# Mutating a nanobody against a RelE/ParE family toxin

Our target is a type II toxin-antitoxin system RelE/ParE family toxin from the Terrabacteria group.

Target sequence: MSAWRIKVSHEATSALRRLDRNTQERMKKAIDRLGLDPSPGPGKDIRPVHGVEGLLRLRVGDWRILFTLNKLDREVFILAVRPRGQAYRNT

Starting nanobody: EVQLVESGGGLVQTGDSLRLSCAASGSYFQYYVVAWFRQAPGKQRELVARVDILGDTTYADFAKVRFTISRDTAKQTVYLQMSSLRPEDTAVYYCAVSALLKEYWGQGTQVTVSS

In silico complex, binder last:
């Protein structure tokens, strides 16, 4: 099973750099796990973002990683890293 | 769900330029990878250009110098600017988008380049 290619937006990169080192490491591990299997499923903290078709979120502690994917090219796009409970509509 | 409408095709002369447009309906266009493909009679469909949601582009070798893909997220439109057209560019050009696990295609627009 091939890993998915992970691409990270400038916004997400900047947000990750502002986190403390331990949180950065947890986020990196979570993102690496997305590369193995980014699909929602039982026992995963991956949910669709309500009202935003095509957008998924991964919960990591007090943070959410907003991402989408392209199954045809097996790519995962990390779009944003935001605090839990923040509205995620991107207009 | 997502509908795609291509426009801008037609009959042109060798050396001419042409801009193809693809208008997308539906919400959240910024989350789609968009691409142009083409298919000449009797040939397999081939990628011309793609642009992902982060702005990274990929071009087929034949398109690398002469064609430019771009997108306007506010208008939910993707463009293919074609320059220095040759008879071998004659094909039906298709707009395609993909998001998550789905892929959507337009009906195609004919580009015919005469000598």
């Amino acid at each position: 099973m091939s890993a998915w290619r992970i691409k990270v937006s400038h916004e997400a990169t900047s947000a990750l750099r502002r986190l403390d080192r331990n949180t950065q490491e947890r986020m990196k591990k979570a993102i690496d796990r997305l590369g193995l299997d980014p699909s929602p499923g039982p026992g995963k903290d991956i949910r669709p973002v309500h009202g935003v078709e095509g957008l998924l979120r991964l919960r990591v502690g007090d943070w959410r990683i907003l991402f989408t994917l392209n199954k045809l090219d097996r790519e995962v796009f990390i779009l944003a890293v935001r605090p839990r409970g923040q509205a995620y509509r991107n207009t | 769900e997502v509908q795609l409408v291509e426009s801008g095709g037609g009959l042109v002369q060798t050396g001419d330029s042409l801009r193809l447009s693809c208008a997308a309906s539906g919400s959240y266009f910024q989350y789609y990878v968009v691409a142009w493909f083409r298919q000449a009679p009797g040939k397999q469909r081939e990628l011309v250009a793609r642009v992902d949601i982060l702005g990274d582009t990929t071009y087929a070798d034949f398109a690398k110098v002469r064609f430019t893909i771009s997108r306007d997220t506010a208008k939910q439109t993707v463009y293919l600017q074609m320059s220095s057209l040759r008879p071998e560019d004659t094909a039906v050009y298709y707009c395609a988008v993909s998001a998550l696990l789905k892929e959507y295609w337009g009906q195609g627009t004919q580009v015919t380049v005469s000598s």

Every structure and every effect on binding that follows is computed, with nothing measured.

## Trial 1: L101→V

We begin with the starting nanobody as our baseline, numbering residues sequentially along each chain. Its L101, in CDR3, rests against the target's K71, and we shorten it to valine.

The mutation is predicted to be harmful, so leucine stays. The variant cannot be placed reliably on the target, which leaves us no new contacts to inspect. Perhaps valine is too short to reach the hydrocarbon part of that lysine.

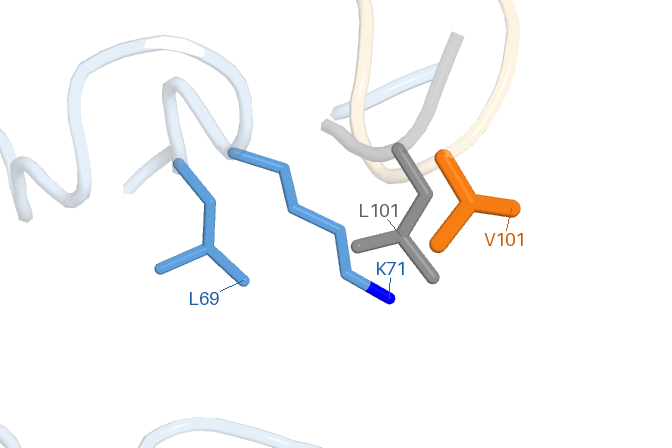
L101→V beside target L69 and K71, with the old side chain in gray, the new one in orange and target residues in blue. The close-ups each come from a single predicted structure, whose polar contacts are dashed; a bond that most other predictions lack is treated as absent in the text.

## Trial 2: S98→K

Also in CDR3, S98 forms a hydrogen bond with target N70 and lies against target L72. What happens with a lysine here?

By the score, the result is inferior to the baseline, and its binding pose is uncertain. A long, charged side chain probably cannot reproduce a hydrogen bond that serine makes so close to the backbone.

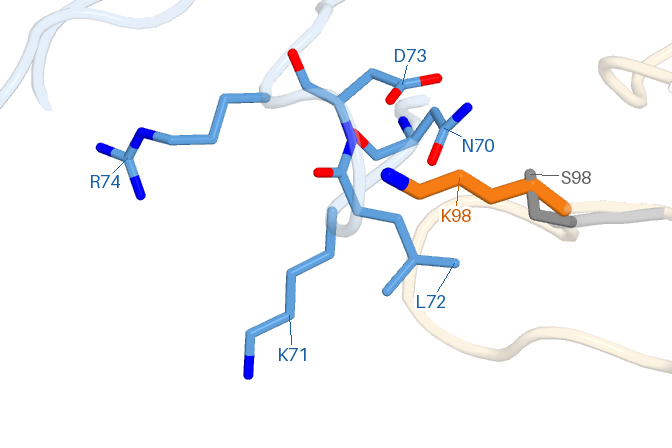
S98→K, laid onto the baseline's pose, near target N70, K71, L72, D73 and R74.

## Trial 3: Y31→G and I53→Y

Now we take a ring out of one loop and put a ring into another. Y31 in CDR1 covers the target's V52, L55 and L79, while I53 in CDR2 meets the target's F77 and L79.

Together, the mutations are predicted to be harmful, and we keep neither. No dependable complex emerges. Glycine may leave a hydrophobic patch uncovered, or the new tyrosine may crowd its neighbors, but this trial cannot separate the two.

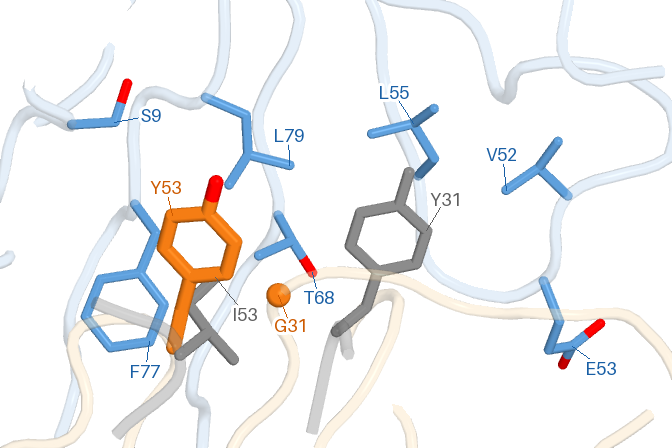
Y31→G and I53→Y among target residues including V52, L55, F77 and L79.

## Trial 4: Y31→D and L54→I

This time the nanobody's Y31, over target V52, L55 and L79, becomes aspartate. Alongside it, isoleucine replaces CDR2's L54, which touches target K7, S9 and F77.

This pair is inferior by the score, and we cannot say with confidence how it sits. A carboxylate is costly to bury among nonpolar side chains, so the aspartate is a suspect, although the isoleucine could matter as much.

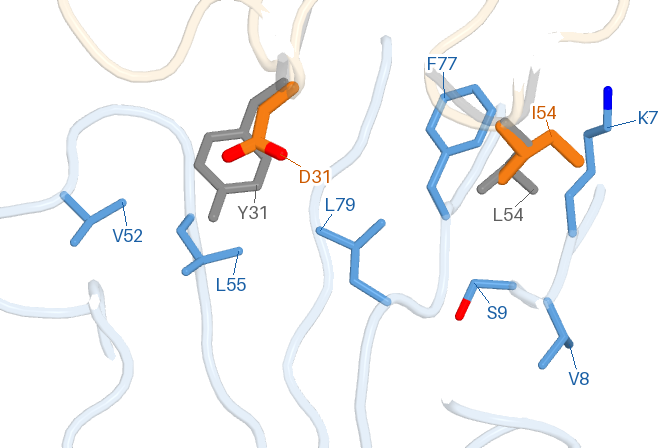
Y31→D and L54→I, superimposed on the baseline's pose, with target K7, S9, V52, L55, F77 and L79.

## Trial 5: R50→Y

Consider R50 in CDR2. It lies against target D73 and forms salt bridges with both that residue and target E75. Tyrosine puts a neutral aromatic ring in its place.

The swap is predicted to be harmful, so we retain arginine. Without a trustworthy pose we can only infer the cause, but the natural reading is that an acidic spot on the target loses its positive partner.

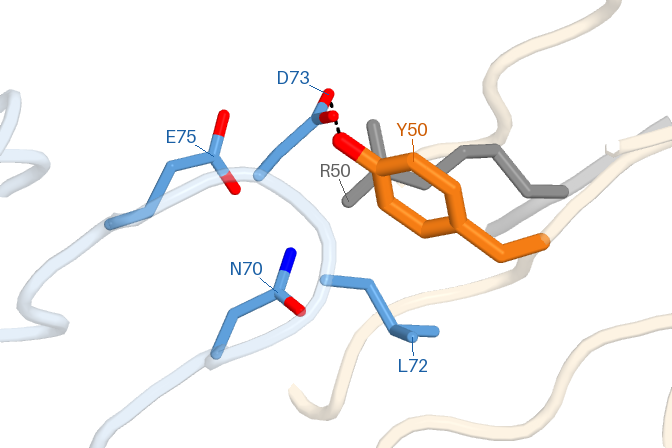
R50→Y near target N70, L72, D73 and E75.

## Trial 6: L54→K

We return to the nanobody's L54, next to target K7, S9 and F77, and make it a lysine.

Lysine is inferior to leucine by the score, and the modelled complex is unreliable. The chemistry suggests a mismatch: the new positive charge would sit near the target's own K7, while target F77 would lose a hydrophobic neighbor.

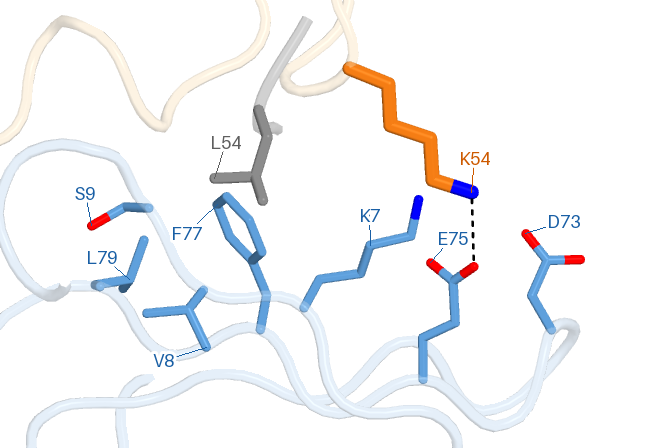
L54→K with surrounding target residues, including K7, S9, E75 and F77.

## Trial 7: L54→I

Here is L54→I on its own. The leucine facing target K7, S9 and F77 gives way to a residue of equal size, branched one carbon closer to the backbone.

Even this is predicted to be harmful, again with no well-defined pose. It seems that shape matters here as well as hydrophobicity. We also learn that the aspartate cannot safely take all the blame in trial 4.

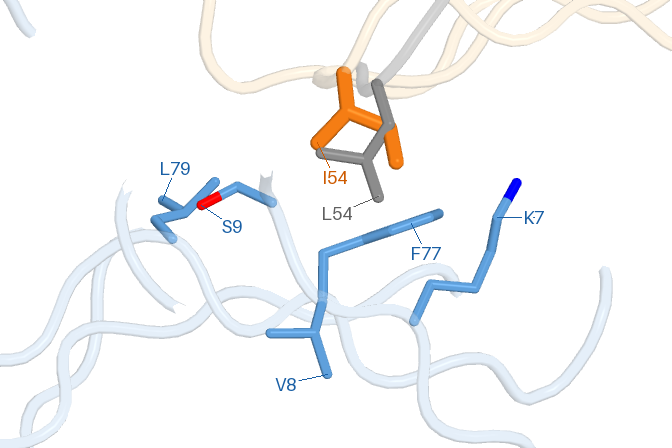
L54→I beside target K7, V8, S9, F77 and L79.

## Trial 8: E103→D

E103 in CDR3 is charged, yet the target residue it leans on is the nonpolar L72. Aspartate keeps the charge and removes one methylene.

The shorter residue is inferior by the score, so our baseline is still the starting design. The pose is too uncertain to read. Plausibly, the useful part of glutamate is its hydrocarbon stem, and aspartate offers less of that.

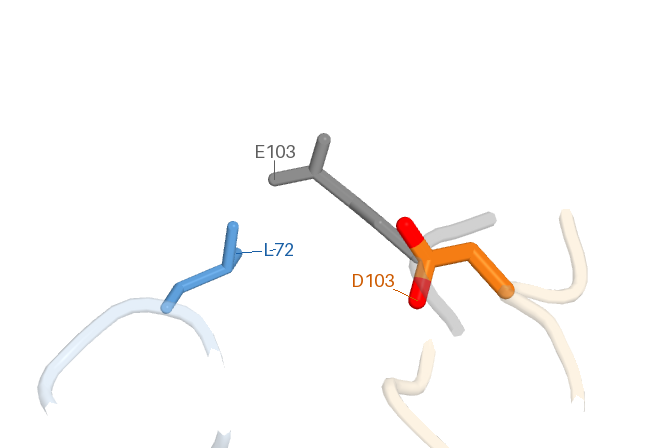
E103→D next to target L72.

## Trial 9: L54→F and L100→G

Phenylalanine now replaces the nanobody's L54, beside target K7, S9 and F77. At the same time, glycine replaces CDR3's L100, which contacts target G54, L56 and L69 and makes backbone-to-backbone hydrogen bonds with target L69 and K71.

This combination is far superior by the score, and it becomes the baseline.

The nanobody's F54 keeps the leucine's partners and also reaches target V8 and L79. Its G100 only grazes target G54, T68, L69 and K71, and its R50 loses the salt bridge to target E75. A broad ring may cover the target's strands more fully, and glycine may let CDR3 settle more comfortably. Since the mutations arrive together, we cannot credit either alone.

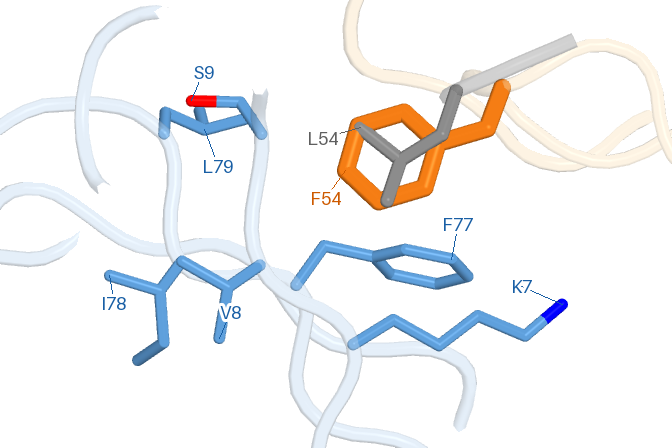
L54→F among target K7, V8, S9, F77, I78 and L79.

## Trial 10: V33→L

With F54 and G100 carried forward in the nanobody, we enlarge V33 in CDR1 to leucine. The valine touches target N70 and F77.

The larger residue is predicted to be harmful, and we set it aside. Leucine still meets target N70 but, despite its length, no longer meets F77. This site may prefer a compact side chain that branches near the backbone.

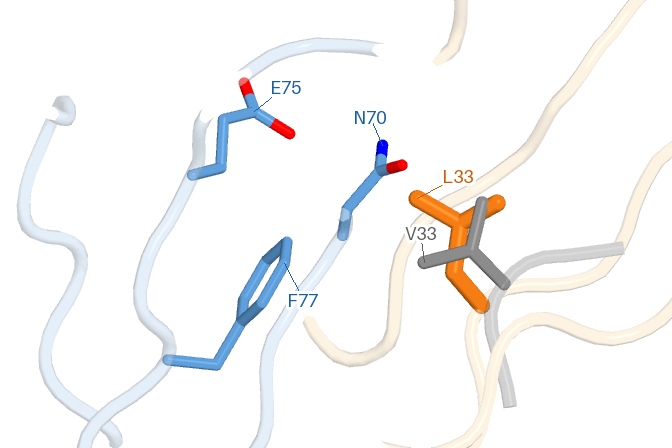
V33→L near target N70, E75 and F77.

## Trial 11: D56→S

D56 in CDR2 forms a salt bridge with target K7. Serine takes away its charge.

The mutation is predicted to be harmless, leaving things about level, and the baseline keeps its aspartate. Serine finds no lasting partner on the target, and the nanobody's E1 loses its backbone hydrogen bond to target E53. The salt bridge appears dispensable, possibly because the nanobody's D52 can also pair with that lysine.

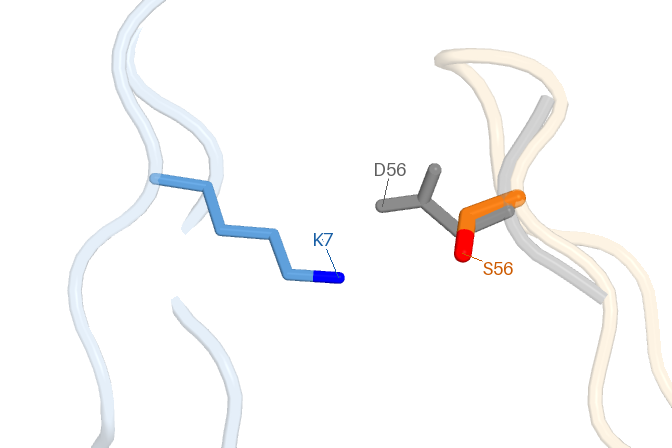
D56→S beside target K7.

## Trial 12: E103→W

Back at the nanobody's E103, which rests on target L72, we try tryptophan, the largest side chain available.

By the score, this variant is far inferior, and it has no convincing placement on the target. A leucine neighbor might welcome a nonpolar partner, but the rigid indole is probably too bulky for the space.

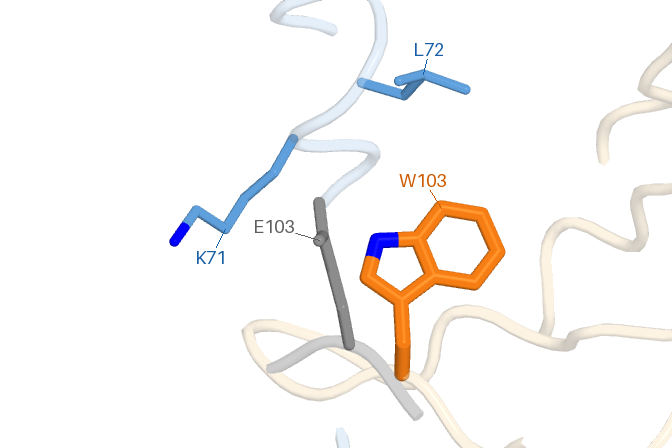
E103→W with target K71 and L72.

## Trial 13: S98→R and L101→W

Both of these CDR3 residues grow. In the current baseline, S98 touches target N70 and hydrogen-bonds to the backbone of target K71, while L101 lies against target S39, P40 and L69.

The pair is predicted to be very harmful, and both mutations are dropped.

Arginine touches target L72 but lacks serine's hydrogen bond, and tryptophan spreads across target W4, S39, L69 and K71. Elsewhere, packing is lost between nanobody R50 and target D73, and between nanobody E103 and target L72. The added bulk may push neighboring parts of the interface apart, though we cannot tell which mutation is responsible.

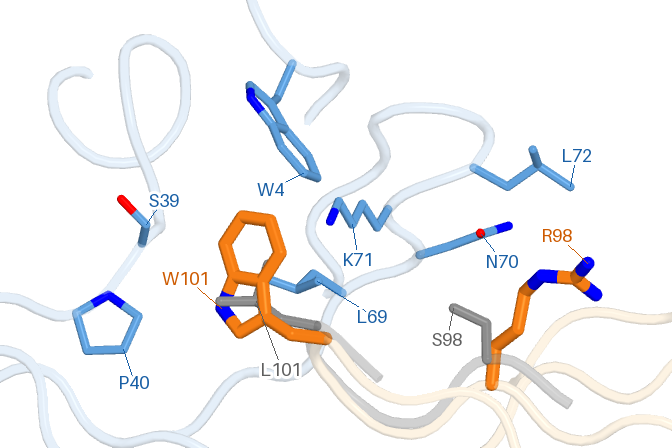
S98→R and L101→W among target W4, S39, P40, L69, N70, K71 and L72.

## Trial 14: I53→F

The nanobody's I53 contacts target F77 in this baseline. Phenylalanine would put one aromatic ring beside another.

The result is far inferior by the score, so isoleucine stays. The new ring touches both F77 and L79 on the target, and those contacts do not explain the drop. A ring may simply fit awkwardly here, which would also be consistent with the tyrosine in trial 3.

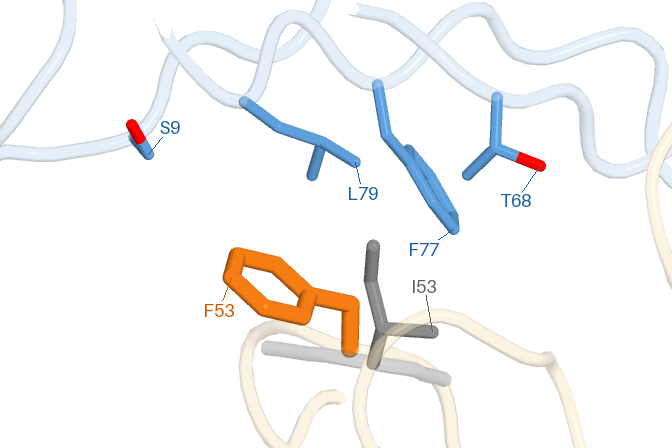
I53→F near target S9, T68, F77 and L79.

## Trial 15: Y31→H and Y104→R

Here we replace two of the nanobody's tyrosines. Y31 sits on target V52 and L79 and hydrogen-bonds to the backbone of target R89. Y104, in CDR3, hydrogen-bonds to target E53.

This double mutation is predicted to be harmful, and the baseline stands.

Histidine turns to target Y88, touching it and forming a hydrogen bond, while arginine makes no persistent contact. Nanobody Y32 gains a hydrogen bond to target E53, nanobody F37 meets target L72, and the backbones of nanobody G100 and target G54 pair up. Nanobody E1 loses its backbone hydrogen bond to target E53. The gains apparently fail to replace what the tyrosines provide, but we cannot divide the cost between them.

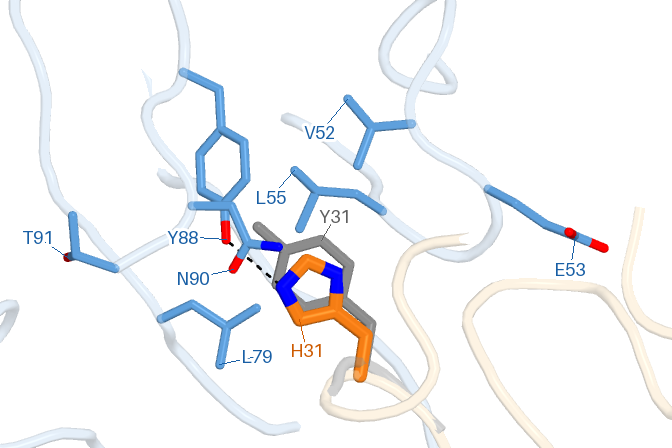
Y31→H with target residues including V52, L55, L79 and Y88.

## Trial 16: V33→T

The nanobody's V33, against target N70 and F77, now becomes threonine. The shape is nearly the same, with a hydroxyl in place of a methyl.

Threonine is predicted to be helpful, and it joins the baseline.

It stays against target N70 and gives up F77. Nearby, the backbone of nanobody Y31 gains a hydrogen bond to target T68, and nanobody Y32 gains one to the backbone of target E53. Notice that leucine also loses target F77, so that contact cannot explain their opposite outcomes. More likely, a small polar residue suits the asparagine and lets CDR1 settle into those new bonds.

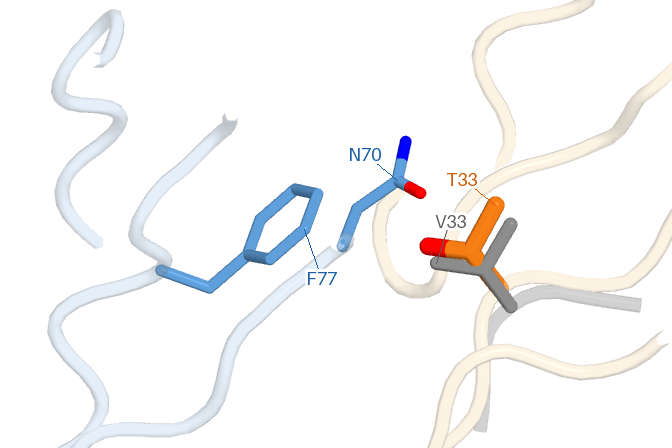
V33→T beside target N70 and F77.

## Trial 17: G100→D

G100 in CDR3 only brushes target G54, L56, T68, L69 and K71. Aspartate gives this position a side chain and a negative charge.

The mutation is predicted to be very harmful, so we keep glycine. With no credible pose, the reason remains an inference: the charge may be unwelcome beside the target's leucines, or the loop may depend on glycine's flexibility.

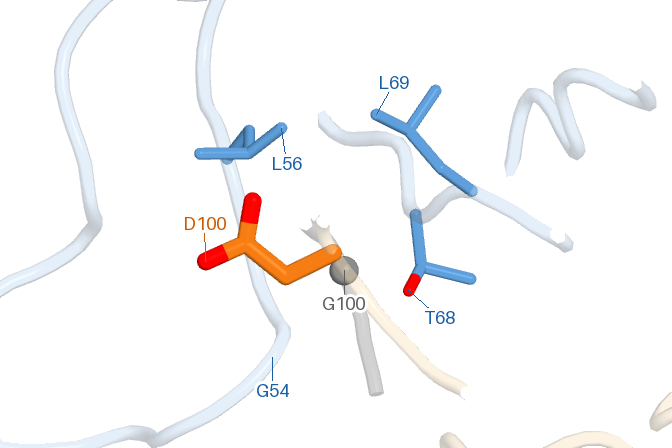
G100→D near target G54, L56, T68 and L69.

## Trial 18: E103→V

The nanobody's E103 now lies against both K71 and L72 of the target. We replace it with valine.

Valine is superior by the score, and we carry it forward. It keeps the contact with target L72, though not K71. In the nanobody's framework, F37 now also reaches target L72, and V2 reaches target E53. Taken with aspartate and tryptophan, this suggests that the position favors a side chain that is both nonpolar and compact.

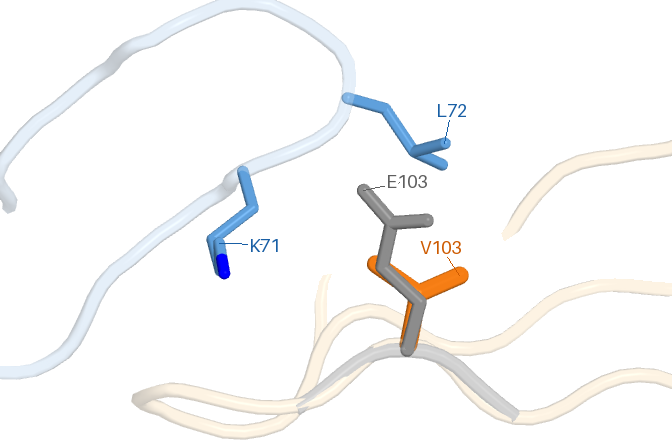
E103→V beside target K71 and L72.

## V33→T, L54→F, L100→G and E103→V together

These four mutations make up the best design overall. It is far superior to the start by the score, and its interface is predicted with confidence.

Final nanobody: EVQLVESGGGLVQTGDSLRLSCAASGSYFQYYTVAWFRQAPGKQRELVARVDIFGDTTYADFAKVRFTISRDTAKQTVYLQMSSLRPEDTAVYYCAVSAGLKVYWGQGTQVTVSS

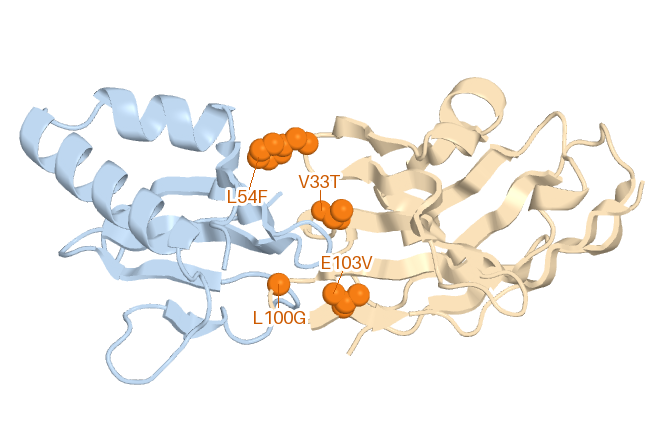
The whole final complex, with the target in pale blue, the nanobody in pale orange and the side chains that differ from the start as orange spheres.

So what does this target want from a binder? The predictions favor hydrophobic cover around its F77 and L79. In CDR2, that means isoleucine at 53 and phenylalanine at 54, the latter tested only alongside glycine at 100. CDR1 extends the cover with Y28 and Y31 around target V52, and favors a small threonine at 33 against target N70.

Around target K71 and L72, the models favor serine at 98, leucine at 101 and valine at 103, joined by framework F37. Polar contacts complete the picture. Nanobody R50 pairs with target D73, nanobody Y32 and Y104 hydrogen-bond to target E53, and nanobody D52 and D56 pair with target K7, although D56 looks optional.

As for what to avoid in the binder, the predictions argue against rings at 50 and 53, leucine at 33, lysine or isoleucine at 54, long basic residues at 98, aspartate at 100, valine at 101, and either aspartate or tryptophan at 103. They favor a side chain matched in size and polarity to its own patch, even when a larger one would touch more of the target.